The binder covers a mostly helical surface of an O-methyltransferase from Desulfurococcus sp., where aromatic and other hydrophobic side chains lie among lysines and arginines. All structures and binding outcomes here are predictions, with no affinity measurements behind them.

Target sequence: MCYSNGLLKYLNYLEKASDRMFIPRIDREDGLALYTLVSMLVENKRSFTAVDAGAGVGYSTLWIVASLDALCVKGVVYAVERNRGRYEVLKRNFENVKSKCVEVKLVNQDALDFIKAFGDGEIDFVFVDIDKHAYRQFFNEAVKKVRPRGAIAFHNAYVDEVAKSFKDVMSGESGFVATIIPTQEGILLVRIP

Starting binder sequence: MDELFDELSAIMDEYADILRANGDSFDPALDIDSKAAGVIDDEEGMEELIEEARELLEEAKAR

The binder's first helix runs along target K9, Y13, K16 and R20. Its second helix meets target Y10, Y13, M21 and the stretch from V89 to V97, and the following loop reaches target G6. Each trial edits the baseline, the best design up to that point. Positions always refer to the binder.

## Trial 1: position 33

Problem: What follows from D to N at position 33, in the second helix?

Solution: The design is predicted to bind better and becomes the baseline. Like aspartate, asparagine hydrogen-bonds to target Y13 and rests against it, but the salt bridge to target R20 and a backbone hydrogen bond to target Y10 disappear. New contacts elsewhere, including binder L30 against target M21, may compensate.

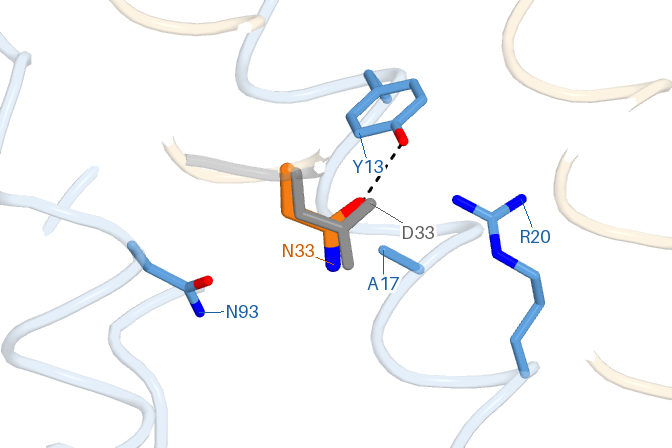
D to N at position 33 near target Y13 and R20, with the old side chain gray, the new one orange and target residues blue. The close-ups each come from a single predicted structure, whose polar contacts are dashed; some don't hold up in repeat predictions, and the text doesn't count them.

## Trial 2: position 40

Problem: How does I to V at position 40, in the loop, affect binding?

Solution: The modelled interaction gets stronger, and the edit is kept. Isoleucine touches target G6, L7 and Y10, while the smaller valine reaches only G6. Binder F5 and S9 also lose contacts, so the contacts do not explain the gain.

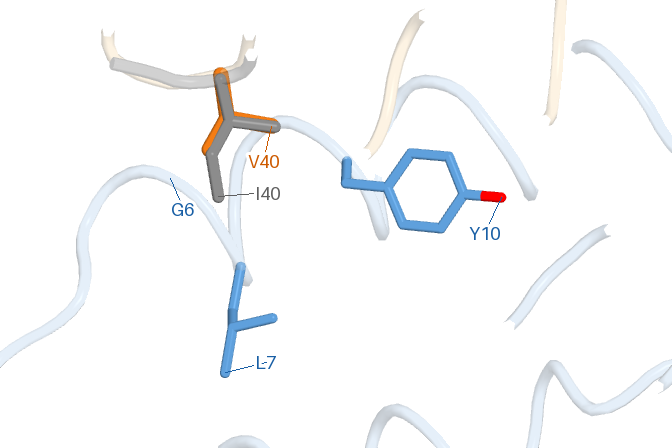
I to V at position 40, with target G6, L7 and Y10.

## Trial 3: position 35

Problem: What does K to E at position 35, in the second helix, do?

Solution: It is expected to reduce affinity and is dropped. Both side chains only graze target N96. Reversing the charge might disturb the binder's own acidic helix, but the contacts offer no explanation.

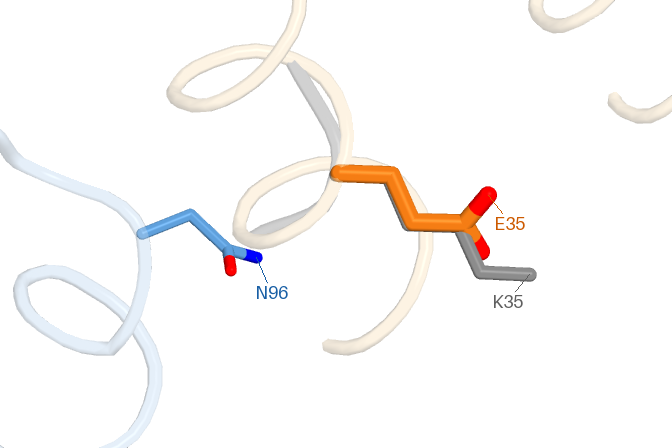
K to E at position 35, with target N96.

## Trial 4: position 16

Problem: How does the design fare with A to V at position 16, in the first helix?

Solution: The edit is predicted to be advantageous and joins the baseline. Alanine touches target R20, and valine reaches target M21 as well. Its extra methyl groups probably fill space between the methionine and the hydrocarbon stem of the arginine.

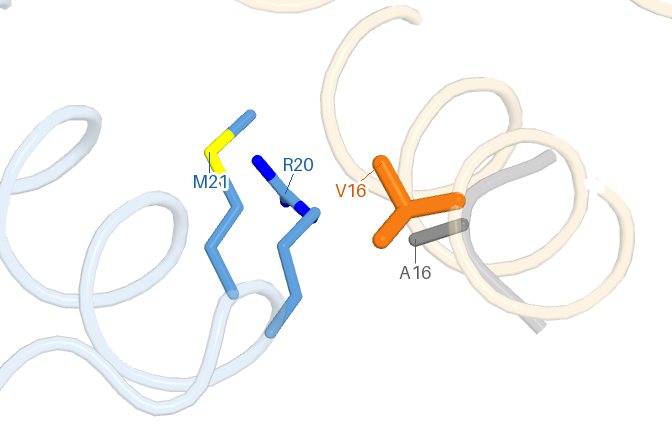
A to V at position 16, with target R20 and M21.

## Trial 5: position 6

Problem: What comes of D to Q at position 6, in the first helix?

Solution: The edit is predicted to be tolerated, with little change, so the baseline keeps aspartate. The salt bridge to target K16 goes, and glutamine finds no lasting partner. That charge pair apparently contributes little.

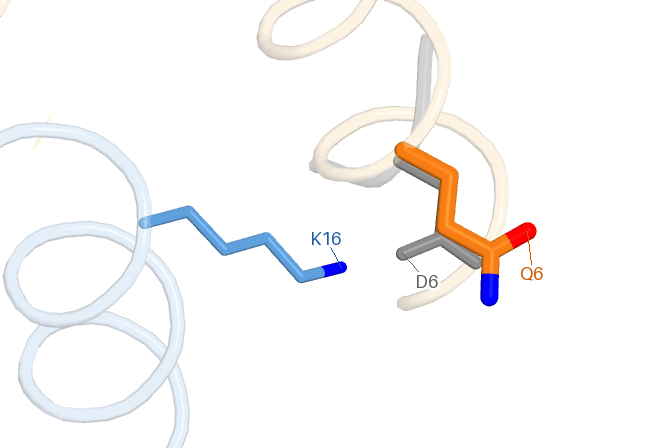
D to Q at position 6, with target K16.

## Trial 6: positions 5 and 29

Problem: What happens with F to I at position 5 and A to N at position 29, one in each helix?

Solution: The modelled interaction gets much weaker, and neither edit is kept. Isoleucine still meets target K9 and Y13, though without an aromatic ring. Position 29 goes from brushing target M21 to forming a backbone hydrogen bond with target R92. Meanwhile, binder D27 loses its salt bridge and hydrogen bond to that arginine, and binder V16 leaves target M21. Either edit could be responsible.

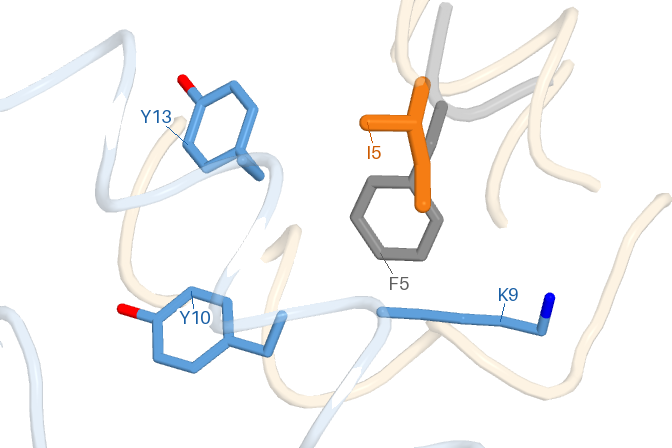
F to I at position 5, with target K9, Y10 and Y13.

## Trial 7: position 33

Problem: What is the effect of N to D at position 33, which restores the starting residue?

Solution: Predicted binding is about the same, and asparagine stays. Aspartate keeps the contacts with target Y13 and regains the salt bridge to target R20, to no evident benefit. The advantage of asparagine in trial 1 therefore seems to depend on the surrounding sequence.

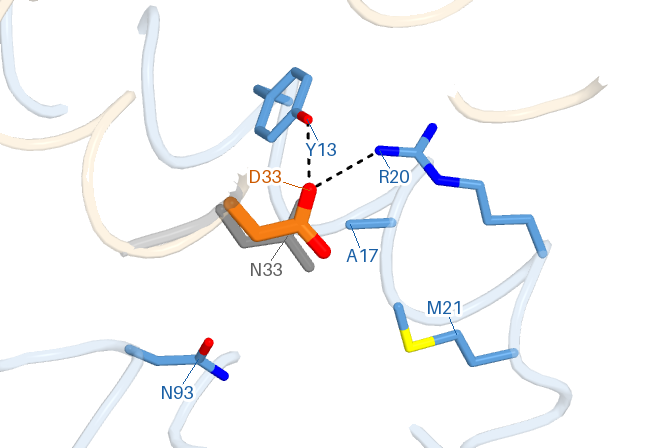
N to D at position 33, with target Y13, R20 and nearby residues.

## Trial 8: position 36

Problem: How does A to Y at position 36, in the second helix, turn out?

Solution: The design is predicted to bind worse, so alanine remains. Tyrosine adds target Y10 to alanine's contact with target Y13. However, binder M1 and F5 lose target K9, and binder D6 loses its salt bridge to target K16. The bulky ring may displace the first helix.

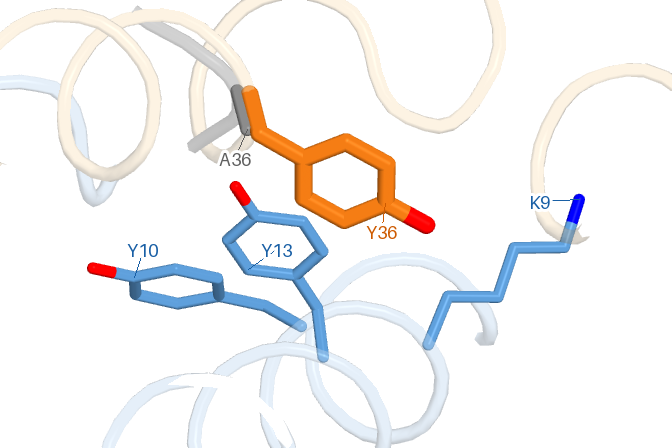
A to Y at position 36, with target K9, Y10 and Y13.

## Trial 9: position 30

Problem: What does L to I at position 30, in the second helix, bring?

Solution: Expected affinity is essentially unchanged, and leucine is retained. Isoleucine still lies against target M21 and R92 but misses target V89, and binder S34 loses a hydrogen bond to target E95. This site seems to accept either hydrophobic shape.

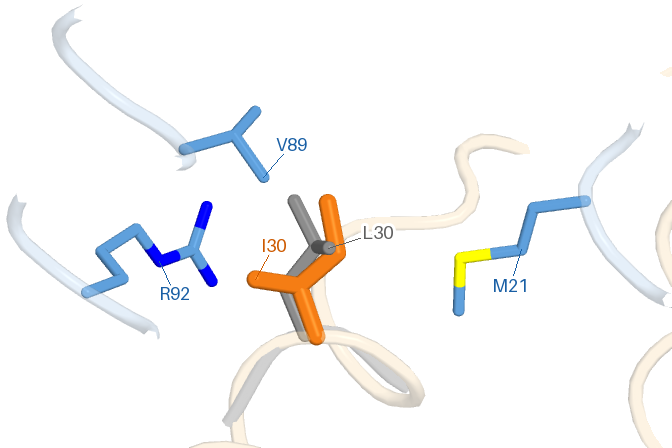
L to I at position 30, with target M21, V89 and R92.

## Trial 10: position 20

Problem: What follows from R to A at position 20, in the first helix?

Solution: The edit is predicted to be damaging and is set aside. The binder's arginine hydrogen-bonds to the backbone of target R20 and leans on target F22. Alanine is too short for either contact, which probably accounts for the loss.

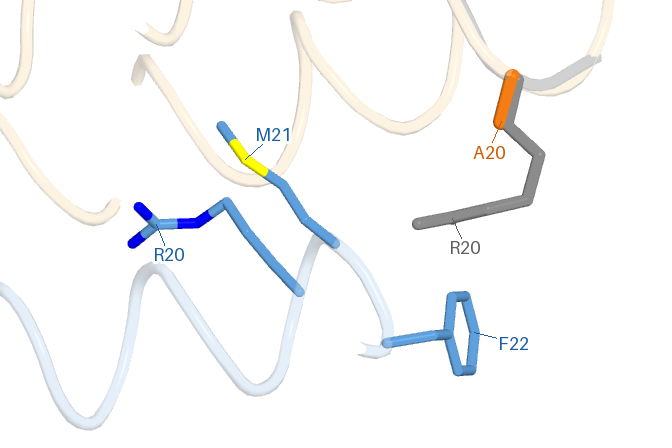
R to A at position 20, with target R20, M21 and F22.

## Trial 11: position 9

Problem: How does binding respond to S to Y at position 9, in the first helix?

Solution: The design is predicted to bind far worse, and serine stays. Hydrogen bonds to target R20 give way to a ring pressed against target Y13, K16 and R20. Binder D17 gains a salt bridge to that arginine, but binder M12 loses touch with it. A bulky ring seems a poor substitute for a compact hydrogen-bond partner here.

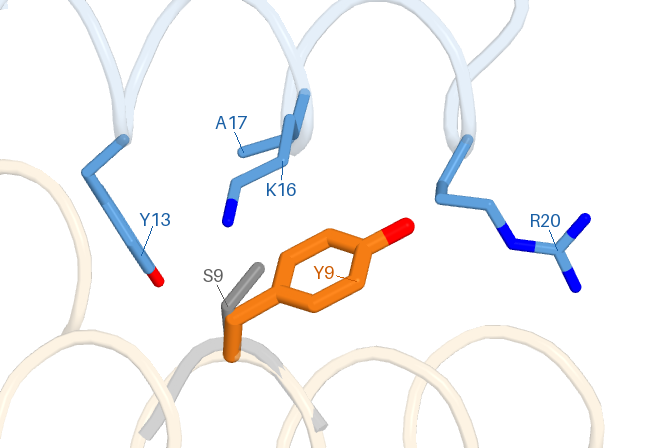
S to Y at position 9, with target Y13, K16, A17 and R20.

## Trial 12: position 8

Problem: What does L to V at position 8, in the first helix, do?

Solution: It is expected to reduce affinity sharply and is discarded. Both residues touch target Y13, so the contacts alone give no reason. Valine is shorter and less suited to helices, and may fit less snugly against the ring.

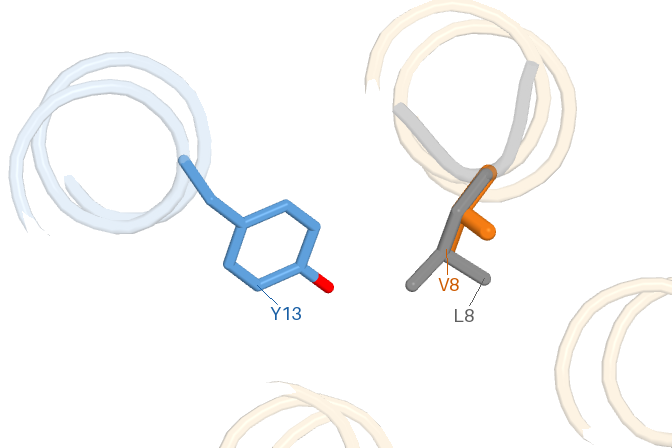
L to V at position 8, with target Y13.

## Trial 13: position 5

Problem: How does the design fare with F to R at position 5?

Solution: The modelled interaction gets weaker, so phenylalanine stays. Its ring lies against target K9 and Y13, whereas arginine loses the tyrosine and brings a positive charge close to the lysine. Repulsion and lost aromatic packing probably both contribute.

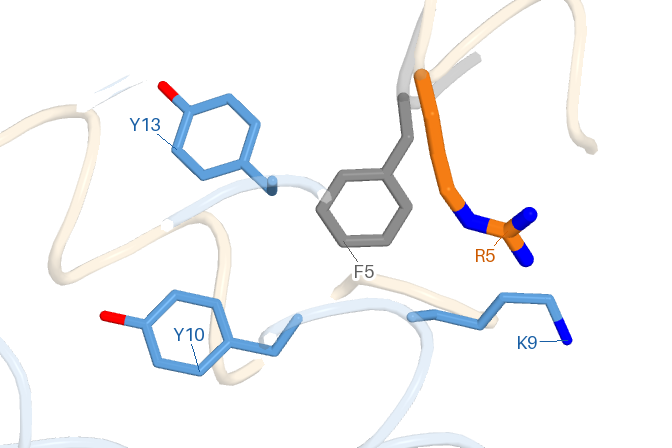
F to R at position 5, with target K9, Y10 and Y13.

## Trial 14: position 8

Problem: What comes of L to Q at position 8?

Solution: The edit is predicted to be severely damaging, and the baseline stands. Glutamine still touches target Y13, but is polar. Together with the valine result, this suggests that the site needs both leucine's shape and its hydrophobicity.

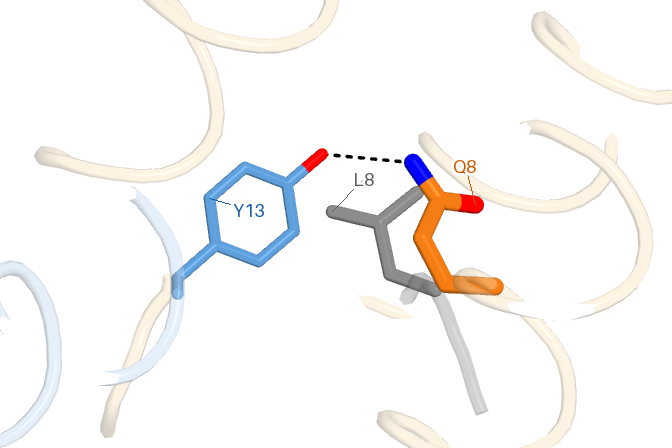
L to Q at position 8, with target Y13.

## Trial 15: positions 9 and 36

Problem: What happens with S to D at position 9 and A to V at position 36?

Solution: The pair is expected to enhance affinity, and both edits enter the baseline. Serine hydrogen-bonds to target R20; aspartate keeps the backbone hydrogen bond and forms salt bridges with target K16 and R20, while binder D6 gives up K16. Valine extends alanine's contact with target Y13 to target Y10, with less bulk than tyrosine. Both changes look chemically suitable, but neither is tested alone, so the credit cannot be divided.

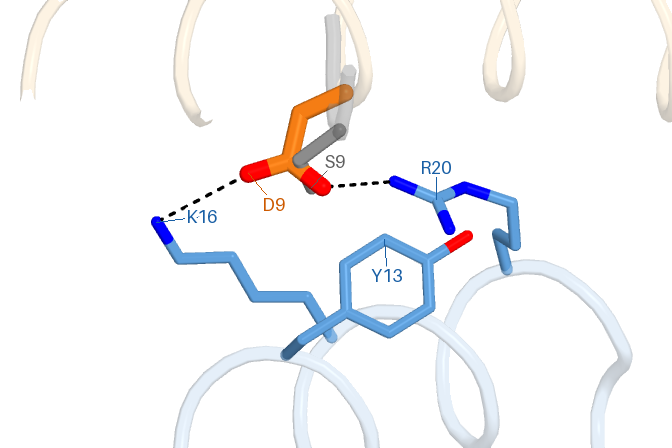
S to D at position 9, with target Y13, K16 and R20.

## Trial 16: positions 33 and 34

Problem: What is the effect of N to D at position 33 with S to Y at position 34, both in the second helix?

Solution: The design is predicted to bind much worse, and both edits are dropped. Aspartate preserves the contacts with target Y13. Tyrosine keeps serine's backbone hydrogen bond to target N96 and also presses on target R92 and E95. Binder D9 and D27 lose backbone hydrogen bonds to target R20 and R92, respectively. Since aspartate alone is neutral in trial 7, tyrosine is the likelier cause, although the baseline has since changed.

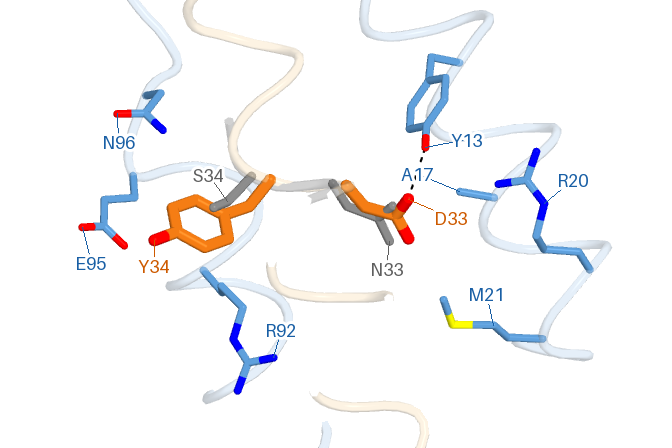
N to D at position 33 and S to Y at position 34, with target Y13, R20, R92, E95 and N96.

## The resulting design

The best design comes from trial 15 and carries D9, V16, N33, V36 and V40. It is predicted to bind far better than the starting binder, with a confidently modelled interface.

Final binder sequence: MDELFDELDAIMDEYVDILRANGDSFDPALDINSKVAGVVDDEEGMEELIEEARELLEEAKAR

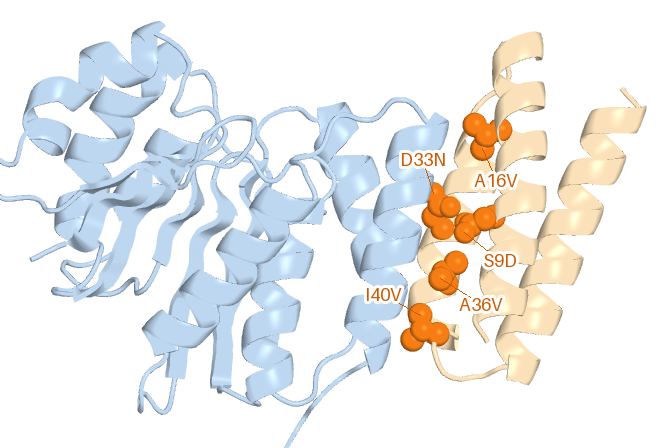
The final complex, with the target pale blue, the binder pale orange and side chains that differ from the start as orange spheres.

## What this target wants

The predictions favor hydrophobic cover around target Y10 and Y13: phenylalanine at position 5, leucine at 8 and small residues at 36, 37 and 40. Position 33 hydrogen-bonds to target Y13 as either asparagine or aspartate. Around target M21, they favor valine at position 16 and accept leucine or isoleucine at 30.

At target R20, the favored design has a compact polar residue at position 9, ultimately aspartate, and an arginine at 20 that reaches the target's backbone and F22. Binder D13 pairs with target R20, and binder D27 and D31 with target R92, though these are not tested directly. Salt bridges from positions 6 and 33 appear dispensable.

The predictions argue against tyrosine at positions 9, 36 and probably 34, arginine at 5, valine or glutamine at 8, alanine at 20 and glutamate at 35. On this surface, added contacts alone do not ensure better predicted binding; the size and charge of each side chain have to suit its site.